# Designing an antibody against a YCII-related domain-containing protein

The target is a bacterial YCII-related domain-containing protein: MQFLIIAHDGTDEGALERRMAVREPHIIGARAMKAAGTMIVGGAILDDDGRMIGSSCIVEMPDRAAVDAWLASDPYVTAGVWREIEVRPFRCAQLD

The starting antibody Fv, numbered sequentially along its heavy (H:) and light (L:) chains: VH: EVQLVQSGAEVKKPGSSVKVSCKASGYTFSIYSISWVRQAPGQGLEWMGVIFPLSGKTNYAQKFQGRVTITADESTSTAYMELSSLRSEDTAVYYCARPRKLYRIDIFYWGQGTLVTVSS VL: NFMLTQPHSVSESPGKTVTISCTRSSGKISVFFVQWYQQRPGSAPTTVIYEHNERPSGVPDRFSGSIDSSSNSASLTISGLKTEDEADYYCQSLDPDGPHNVFGGGTKLTVL

Backbone model:
Amino acid sequence: MQFLIIAHDGTDEGALERRMAVREPHIIGARAMKAAGTMIVGGAILDDDGRMIGSSCIVEMPDRAAVDAWLASDPYVTAGVWREIEVRPFRCAQLD
Amino acid sequence: EVQLVQSGAEVKKPGSSVKVSCKASGYTFSIYSISWVRQAPGQGLEWMGVIFPLSGKTNYAQKFQGRVTITADESTSTAYMELSSLRSEDTAVYYCARPRKLYRIDIFYWGQGTLVTVSS
Amino acid sequence: NFMLTQPHSVSESPGKTVTISCTRSSGKISVFFVQWYQQRPGSAPTTVIYEHNERPSGVPDRFSGSIDSSSNSASLTISGLKTEDEADYYCQSLDPDGPHNVFGGGTKLTVL
């Protein structure tokens, strides 16, 4: 089953540096998920000036409990980079 | 309302183990972490570790690695902290605590505390 | 790994203002959120400030939190001091390597 994740960073003065401080372990985890087939696509949400202000991704997981277990292990969540997180069931269109 | 209600005071002998419970109510237990913090008499707060109940994953402070086990029972909405090989310096009040937001480990809600006394 | 250093004690008269500092030994104070807890004698801690400067519902607005990048410190400021504010106060922040919660050593506030 697929899920859409939309996450927004904080707007405080430390928000971007907080993201950068834990980005390496986050990207390592995302690469492992991509290799395992659980990360379909992911990226940073940008403002009009190209600064990172959030993230979005589509994941393939058995159920919502698997999504919650992943989020509980992700340094962007545990370190407070993502201040607000929306999780929605999702269906990727077949565009081949 | 969020509530964390802990088990009663315990008196233990050196070398034994203690298991303190923390019953959660007023929220969805599985999606919030539970931390354990202790405070020896006249001393400051000392973080011991955290559990994420849904995954069962734990993270322990280095000082307690090998002696502490934190568990959670989703069916009863109860977290447990077990400390083994007790010494007199383990005499403390033990608190369970929960963050304000999902998946965080920072602390916002506190249990009432459980006094564990280790004496010969 | 880092430490949060607080003064051991502070005192001030009723109606006055006190500031309790919390200095981070490495890494920038702004990067990981600082919380503040009040602990009255014989009681469990309660949260008075979270995420640097936010107040929980029910905490009087005479409690405020701030950070200062130049001193690499957080501050809890209590204005209009009341005798009921006499307590121990702890700051807390995150160590992302783990992750772990780190507490300051605590400050005893005496209201004279």
């Amino acid at each position: 089953m697929q899920f859409l994740i939309i996450a927004h960073d904080g707007t405080d003065e430390g928000a971007l540096e907080r993201r950068m401080a834990v980005r390496e372990p986050h990207i390592i985890g995302a690469r492992a998920m991509k290799a395992a087939g659980t990360m379909i696509v992911g990226g940073a949400i940008l403002d009009d000036d190209g600064r990172m202000i959030g993230s979005s991704c589509i994941v393939e997981m058995p159920d919502r409990a698997a999504v919650d277990a992943w989020l509980a292990s992700d340094p962007y969540v545990t370190a407070g980079v993502w201040r607000e997180i929306e999780v929605r069931p999702f269906r990727c269109a077949q565009l081949d | 309302e969020v509530q964390l209600v802990q088990s009663g005071a315990e008196v233990k002998k050196p070398g034994s183990s203690v298991k303190v419970s923390c019953k959660a109510s007023g929220y969805t237990f599985s999606i919030y972490s539970i931390s354990w913090v202790r405070q020896a008499p006249g001393q400051g707060l000392e973080w011991m570790g955290v559990i994420f109940p849904l995954s069962g994953k734990t993270n322990y402070a280095q000082k307690f690695q090998g002696r502490v086990t934190i568990t959670a029972d989703e069916s009863t909405s109860t977290a447990y902290m077990e400390l083994s090989s007790l010494r007199s310096e383990d005499t403390a009040v033990y608190y369970c605590a929960r963050p304000r937001k999902l998946y965080r480990i920072d602390i916002f809600y506190w249990g009432q505390g459980t006094l564990v006394t280790v004496s010969s | 790994n880092f430490m949060l250093t607080q003064p051991h004690s502070v005192s001030e008269s009723p109606g006055k203002t006190v500031t309790i500092s919390c200095t981070r030994s490495s890494g920038k104070i702004s990067v990981f959120f600082v919380q503040w807890y009040q602990q009255r004698p014989g009681s469990a801690p309660t949260t008075v400030i979270y995420e640097h400067n936010e107040r929980p519902s029910g905490v009087p607005d005479r409690f405020s939190g701030s950070i200062d990048s130049s001193s690499n410190s957080a501050s809890l400021t209590i204005s209009g001091l009341k005798t009921e504010d006499e307590a121990d106060y702890y700051c807390q922040s995150l160590d992302p390597d783990g992750p772990h919660n780190v507490f300051g050593g605590g400050t005893k506030l005496t209201v004279l």

Every structure and outcome here is a computed prediction, and none has been measured in a laboratory.

## H:F52I and L:S30K

Suppose we swap in H:F52I and L:S30K. Is that an upgrade for binding? Yes, a predicted upgrade, and this mutant becomes our reference, the design to beat.

In CDR-L1, L:S30 only grazes the target, whose residues carry no prefix here. The lysine packs against E13 and G14, forms salt bridges with E13 and E17, and makes a backbone hydrogen bond to R18. Nearby, L:F33 gains contact with G80. In CDR-H2, isoleucine rests on A72 just as phenylalanine does. A positive charge beside the glutamates is the likelier source of the gain, though the substitutions are not tested apart.

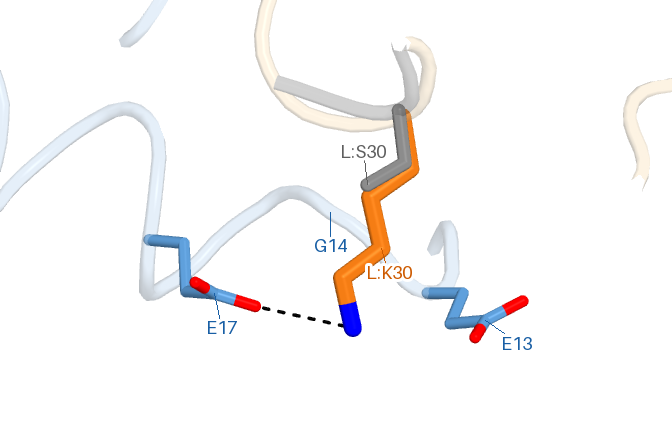
L:S30K beside E13, G14 and E17, with the old side chain gray, the new one orange and target residues blue. Dashes in these pictures mark polar contacts in a single prediction; the discussion ignores those that don't recur across predictions.

## H:R104Q and L:F33E

Should H:R104Q with L:F33E raise or lower binding? Neither: predicted binding is about the same, so we keep the reference.

L:F33 trades its packing against R18 and G80 for a salt bridge to R83, but the new glutamate also sits near the negative D12. In CDR-H3, glutamine gives up the arginine's contact with G80. Hydrogen bonds from H:K101 to R83 and L:K30 to R18 disappear, as does L:F32's contact with A79. The new bridge may roughly offset these losses.

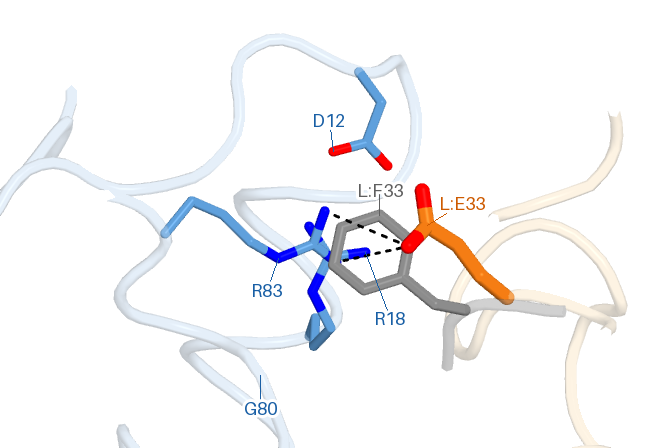
L:F33E with target residues D12, R18, G80 and R83.

## H:Y103K

Would H:Y103K outcompete the reference for the target? No, it is predicted to lose by a wide margin, and we drop it.

This CDR-H3 tyrosine hydrogen-bonds to D68 and packs against D68, L71, A72, V77 and I85. The mutant cannot be placed reliably on the target, so its contacts are unknown. A flexible, charged lysine is probably a poor replacement for a ring on this largely nonpolar patch.

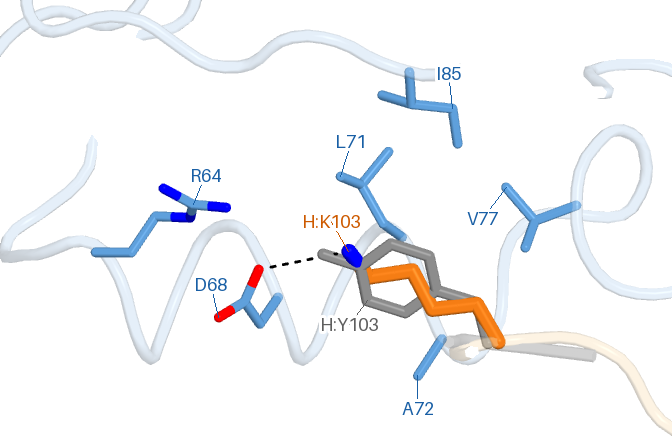
H:Y103K with target residues D68, L71, A72, V77 and I85.

## H:I31N

Is the effect of H:I31N on affinity positive, negative or null? Positive, as modelled, and the mutant becomes the reference.

In CDR-H1, isoleucine lies against D68, whereas asparagine hardly reaches it. H:Y103 also loses contact with I85. Lost contacts do not explain a gain, although a polar amide may be a better neighbour for the aspartate than a hydrocarbon is.

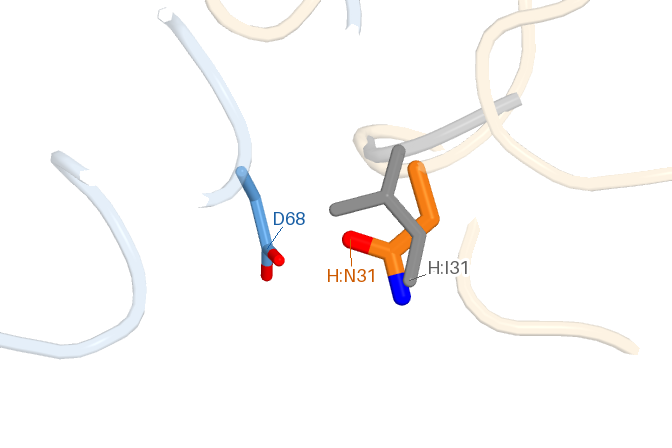
H:I31N beside target residue D68.

## H:L54I and H:S55N

What if we put H:L54I and H:S55N into CDR-H2: do we get an upgrade? The prediction says yes, and both carry forward.

Isoleucine keeps the leucine's packing against D68 and A69. H:S55 has no lasting contact, but the longer asparagine hydrogen-bonds to the backbone of A69. That bond plausibly helps, although we cannot separate it from the change of shape next door.

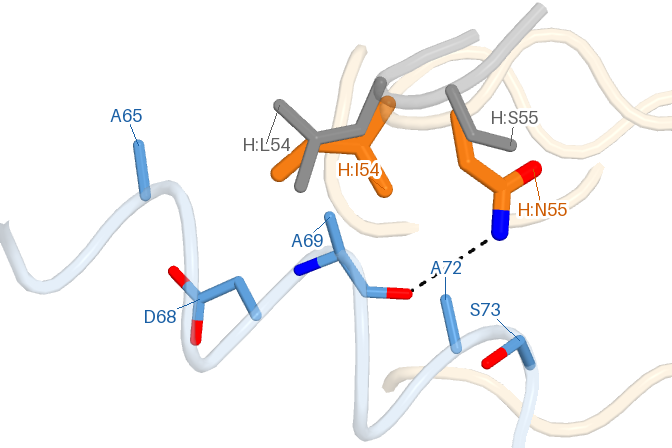
H:L54I and H:S55N with target residues A65, D68, A69, A72 and S73.

## H:N55Y and L:V31G

Relative to the reference, would you expect H:N55Y with L:V31G to raise or lower binding? Lower it, and sharply, according to the prediction. Neither is kept.

Tyrosine lies against A69, A72 and S73 but gives up the hydrogen bond to A69. L:V31 packs against E17 and R18 and makes a backbone hydrogen bond to R18, while glycine merely brushes them. Its neighbour L:K30 also loses its salt bridges and its bond to R18. Glycine may loosen this stretch of CDR-L1, though either substitution could contribute.

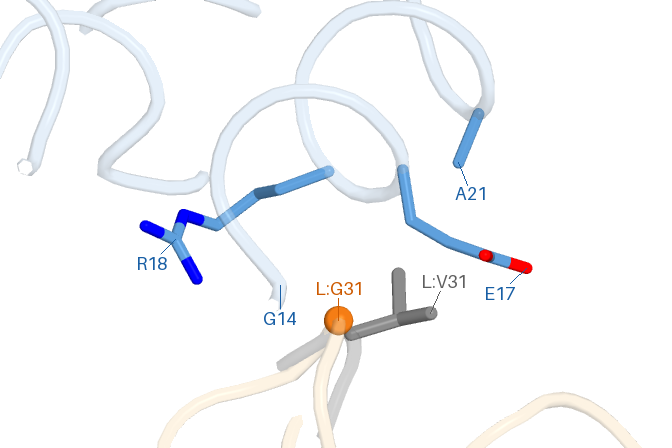
L:V31G with target residues G14, E17, R18 and A21.

## H:L102G, H:R104P and H:F108H

Would a mutant with H:L102G, H:R104P and H:F108H outcompete the reference? Yes, it is predicted to, and it takes over.

All three lie in CDR-H3. Glycine drops the leucine's faint contact with V77, proline exchanges packing against G80 for a light touch on T78, and H:108 has no stable contact before or after. Elsewhere, H:N55 gains a hydrogen bond to S73 and L:P99 meets T78. Yet H:K101 loses its bonds to R83 and E84, and H:Y103 its hydrogen bond to D68. These mixed contacts leave the gain unexplained; a change in loop shape is one possibility.

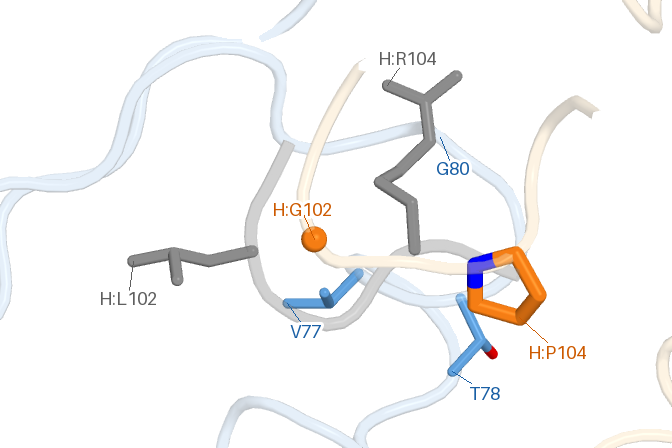
H:R104P and H:L102G with target residues V77, T78 and G80.

## H:K101H, L:V31E and L:F33Y

Is the combined effect of H:K101H, L:V31E and L:F33Y positive, negative or null? Strongly negative for predicted affinity, so the reference stands.

In the reference, H:K101 sits near the like-charged R83, L:V31 lies against E17 and R18, and L:F33 against D12, R18 and R83. The mutant yields no trustworthy bound structure. Placing a glutamate beside E17 could cause repulsion, but we cannot single out one cause.

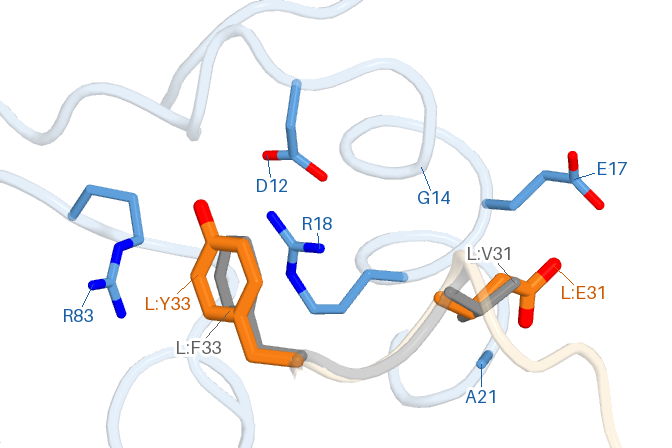
L:F33Y and L:V31E laid onto the reference's pose, with target residues D12, E17, R18 and R83.

## H:K101D, H:I105D and L:F33H

Suppose we try H:K101D, H:I105D and L:F33H instead. Is that an upgrade? No, it is a large predicted downgrade, and we discard it.

Aspartate at H:101 looks attractive beside R83, but the acidic E84 is next door. Meanwhile, H:I105D puts a charge where isoleucine touches G80, and histidine offers a smaller, more polar ring to D12, R18 and R83. Any of these might hurt, and without a dependable model of the complex we cannot say which.

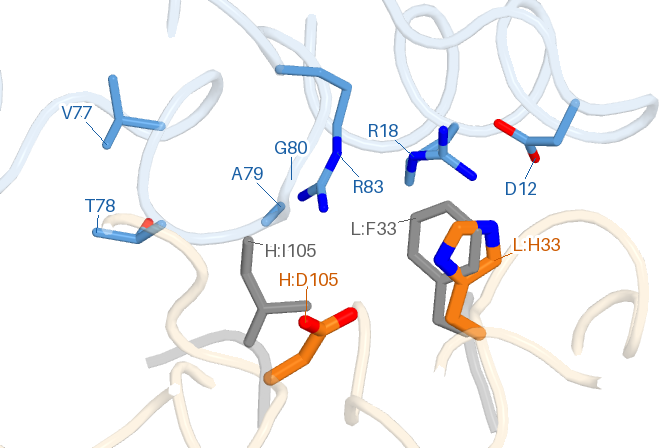
L:F33H and H:I105D laid onto the reference's pose, with target residues D12, R18, G80 and R83.

## L:F32G

Should L:F32G alone raise or lower binding? It is expected to lower it greatly, so the phenylalanine stays.

The ring packs against R18 and A21, and glycine holds on to neither. L:K30 also loses its salt bridge to E13, and a new hydrogen bond from L:S69 to E13 apparently cannot compensate. The ring probably both supplies packing and helps position its loop.

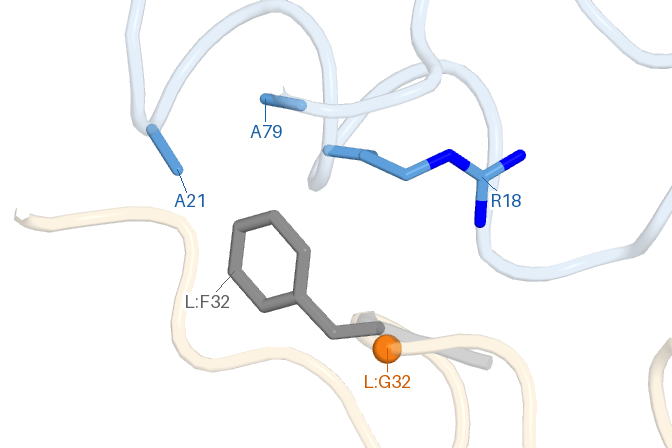
L:F32G with target residues R18, A21 and A79.

## L:F33A

Would L:F33A outcompete the reference? No, it falls far behind in the prediction and is set aside.

Alanine loses the ring's contacts with D12, R18 and R83, while L:K30 slips off G14 and L:P99 off T78. Recall that glutamate here, alongside H:R104Q, is tolerated and bridges to R83. The position seems to need a side chain that reaches the target, though not necessarily an aromatic one.

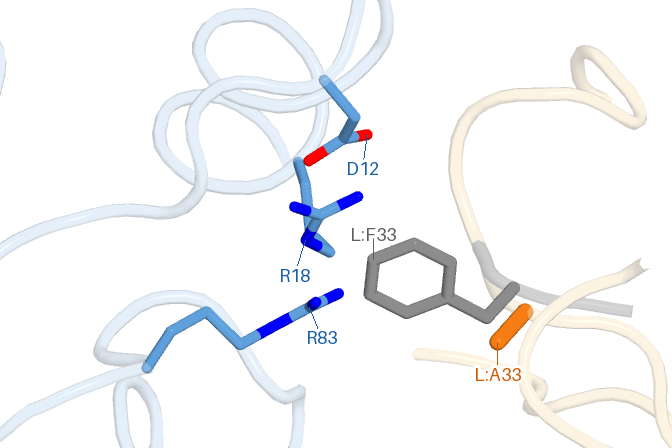
L:F33A with target residues D12, R18 and R83.

## L:P96G and L:P99F

Do L:P96G and L:P99F have a positive, negative or null effect on affinity? The computed effect is negative, and we keep both CDR-L3 prolines.

Glycine loses a glancing contact with V22, and phenylalanine settles against P25 and P75 instead of T78. L:F32 picks up V22, but the bridge from L:K30 to E13 breaks. Since proline restricts the backbone, replacing both may relax a useful loop shape.

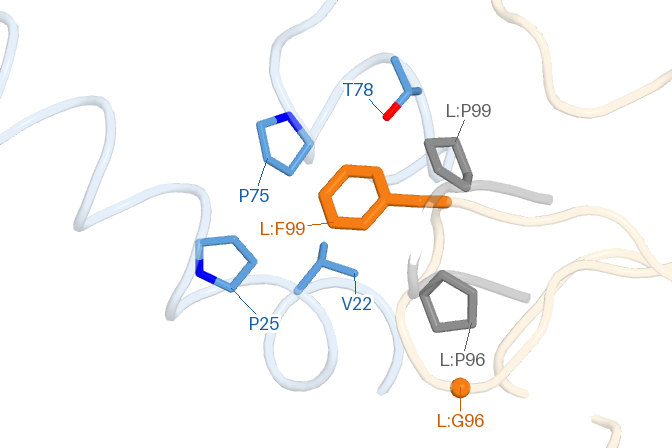
L:P99F and L:P96G with target residues V22, P25, P75 and T78.

## H:S33A, H:I105G and L:N101L

Imagine swapping in H:S33A, H:I105G and L:N101L. Would binding improve? Yes, it is predicted to, and this becomes the reference.

None of the new residues makes steady contact with the target, and of the old ones only H:I105 does, at G80. The gains appear elsewhere: H:K101 recovers its salt bridge to E84, and H:Y103 adds packing against T78 and G80. Removing the isoleucine may make room for the tyrosine, although the CDR-H1 and CDR-L3 substitutions could also act indirectly.

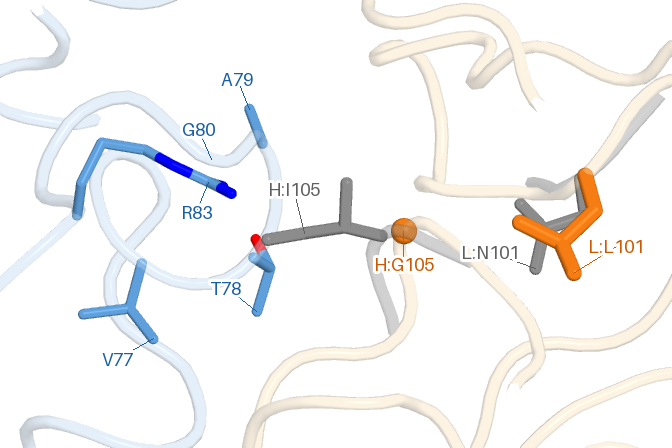
H:I105G and L:N101L with target residues V77, T78, A79, G80 and R83.

## H:N55F and L:P99Y

Would you expect H:N55F with L:P99Y to raise or lower binding? Lower it, the prediction says, so neither carries forward.

Phenylalanine touches S73 but cannot make the asparagine's hydrogen bonds to A69 and S73. Tyrosine preserves the proline's contact with T78. Elsewhere, H:I52 loses its packing against A72, and H:Y103 its packing against R83. Both aromatic replacements of H:N55 thus accompany a decline, suggesting that its hydrogen bonds matter, though neither is tested alone.

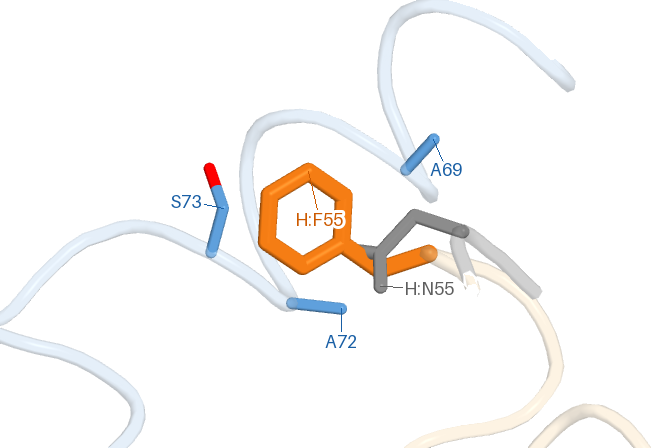
H:N55F with target residues A69, A72 and S73.

## H:I54T and H:Y103I

Could a mutant with H:I54T and H:Y103I beat the reference to the target? No, it is expected to lose, and the reference holds.

Threonine keeps contact with D68 and A69 and adds A72. By now H:Y103 spans V77, T78, G80 and R83 and hydrogen-bonds to R83, whereas isoleucine reaches only V77. H:K57 gains contact with S73 as H:N55 loses its bond there. Losing the tyrosine's breadth and hydroxyl is the likelier cost, though the threonine may share the blame.

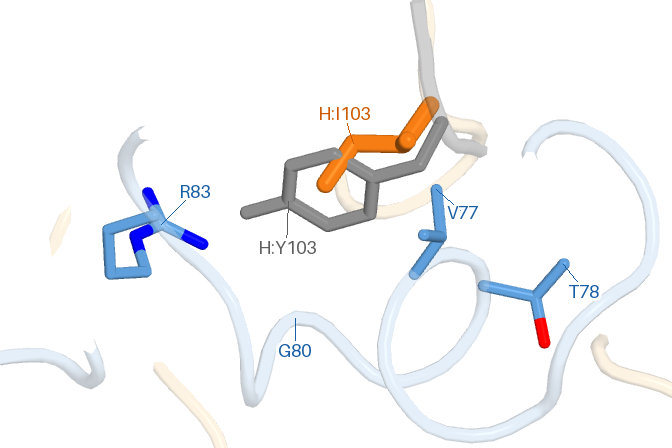
H:Y103I with target residues V77, T78, G80 and R83.

## What does this target want?

The best design is the reference reached with H:S33A, H:I105G and L:N101L. It also carries H:I31N, H:F52I, H:L54I, H:S55N, H:L102G, H:R104P, H:F108H and L:S30K, and is predicted to bind far better than the start, with a confidently modelled interface.

Its sequence: VH: EVQLVQSGAEVKKPGSSVKVSCKASGYTFSNYAISWVRQAPGQGLEWMGVIIPINGKTNYAQKFQGRVTITADESTSTAYMELSSLRSEDTAVYYCARPRKGYPGDIHYWGQGTLVTVSS VL: NFMLTQPHSVSESPGKTVTISCTRSSGKIKVFFVQWYQQRPGSAPTTVIYEHNERPSGVPDRFSGSIDSSSNSASLTISGLKTEDEADYYCQSLDPDGPHLVFGGGTKLTVL

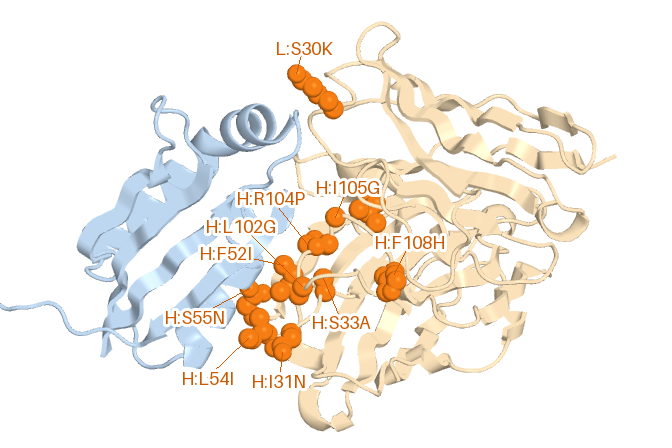
The whole final complex, with the target pale blue, the binder pale orange and side chains that differ from the start as orange spheres.

In the light chain, the predictions favor positive charge beside nonpolar bulk. L:K28 pairs with E17, and L:K30 with E13 and E17, while L:V31, L:F32 and L:F33 gather around R18. L:E51 supplies a negative partner for R83, and L:L94, L:P96 and L:P99 cover A79, V22 and T78.

In the heavy chain, they favor branched nonpolar residues at H:52 and H:54 against the helix bearing D68, A69 and A72, with asparagine at H:55 bonding to A69 and S73. CDR-H3 fares best with lysine at H:101 reaching E84 and tyrosine at H:103, surrounded by compact glycines and a proline.

The clearest predicted things to avoid are lysine at H:103 and stripping L:F32 or L:F33 down to a tiny residue. Less certainly, because these substitutions come in groups, the predictions disfavor aromatics at H:55, isoleucine at H:103, glycine or glutamate at L:31, aspartates at H:101 and H:105, and replacing the CDR-L3 prolines.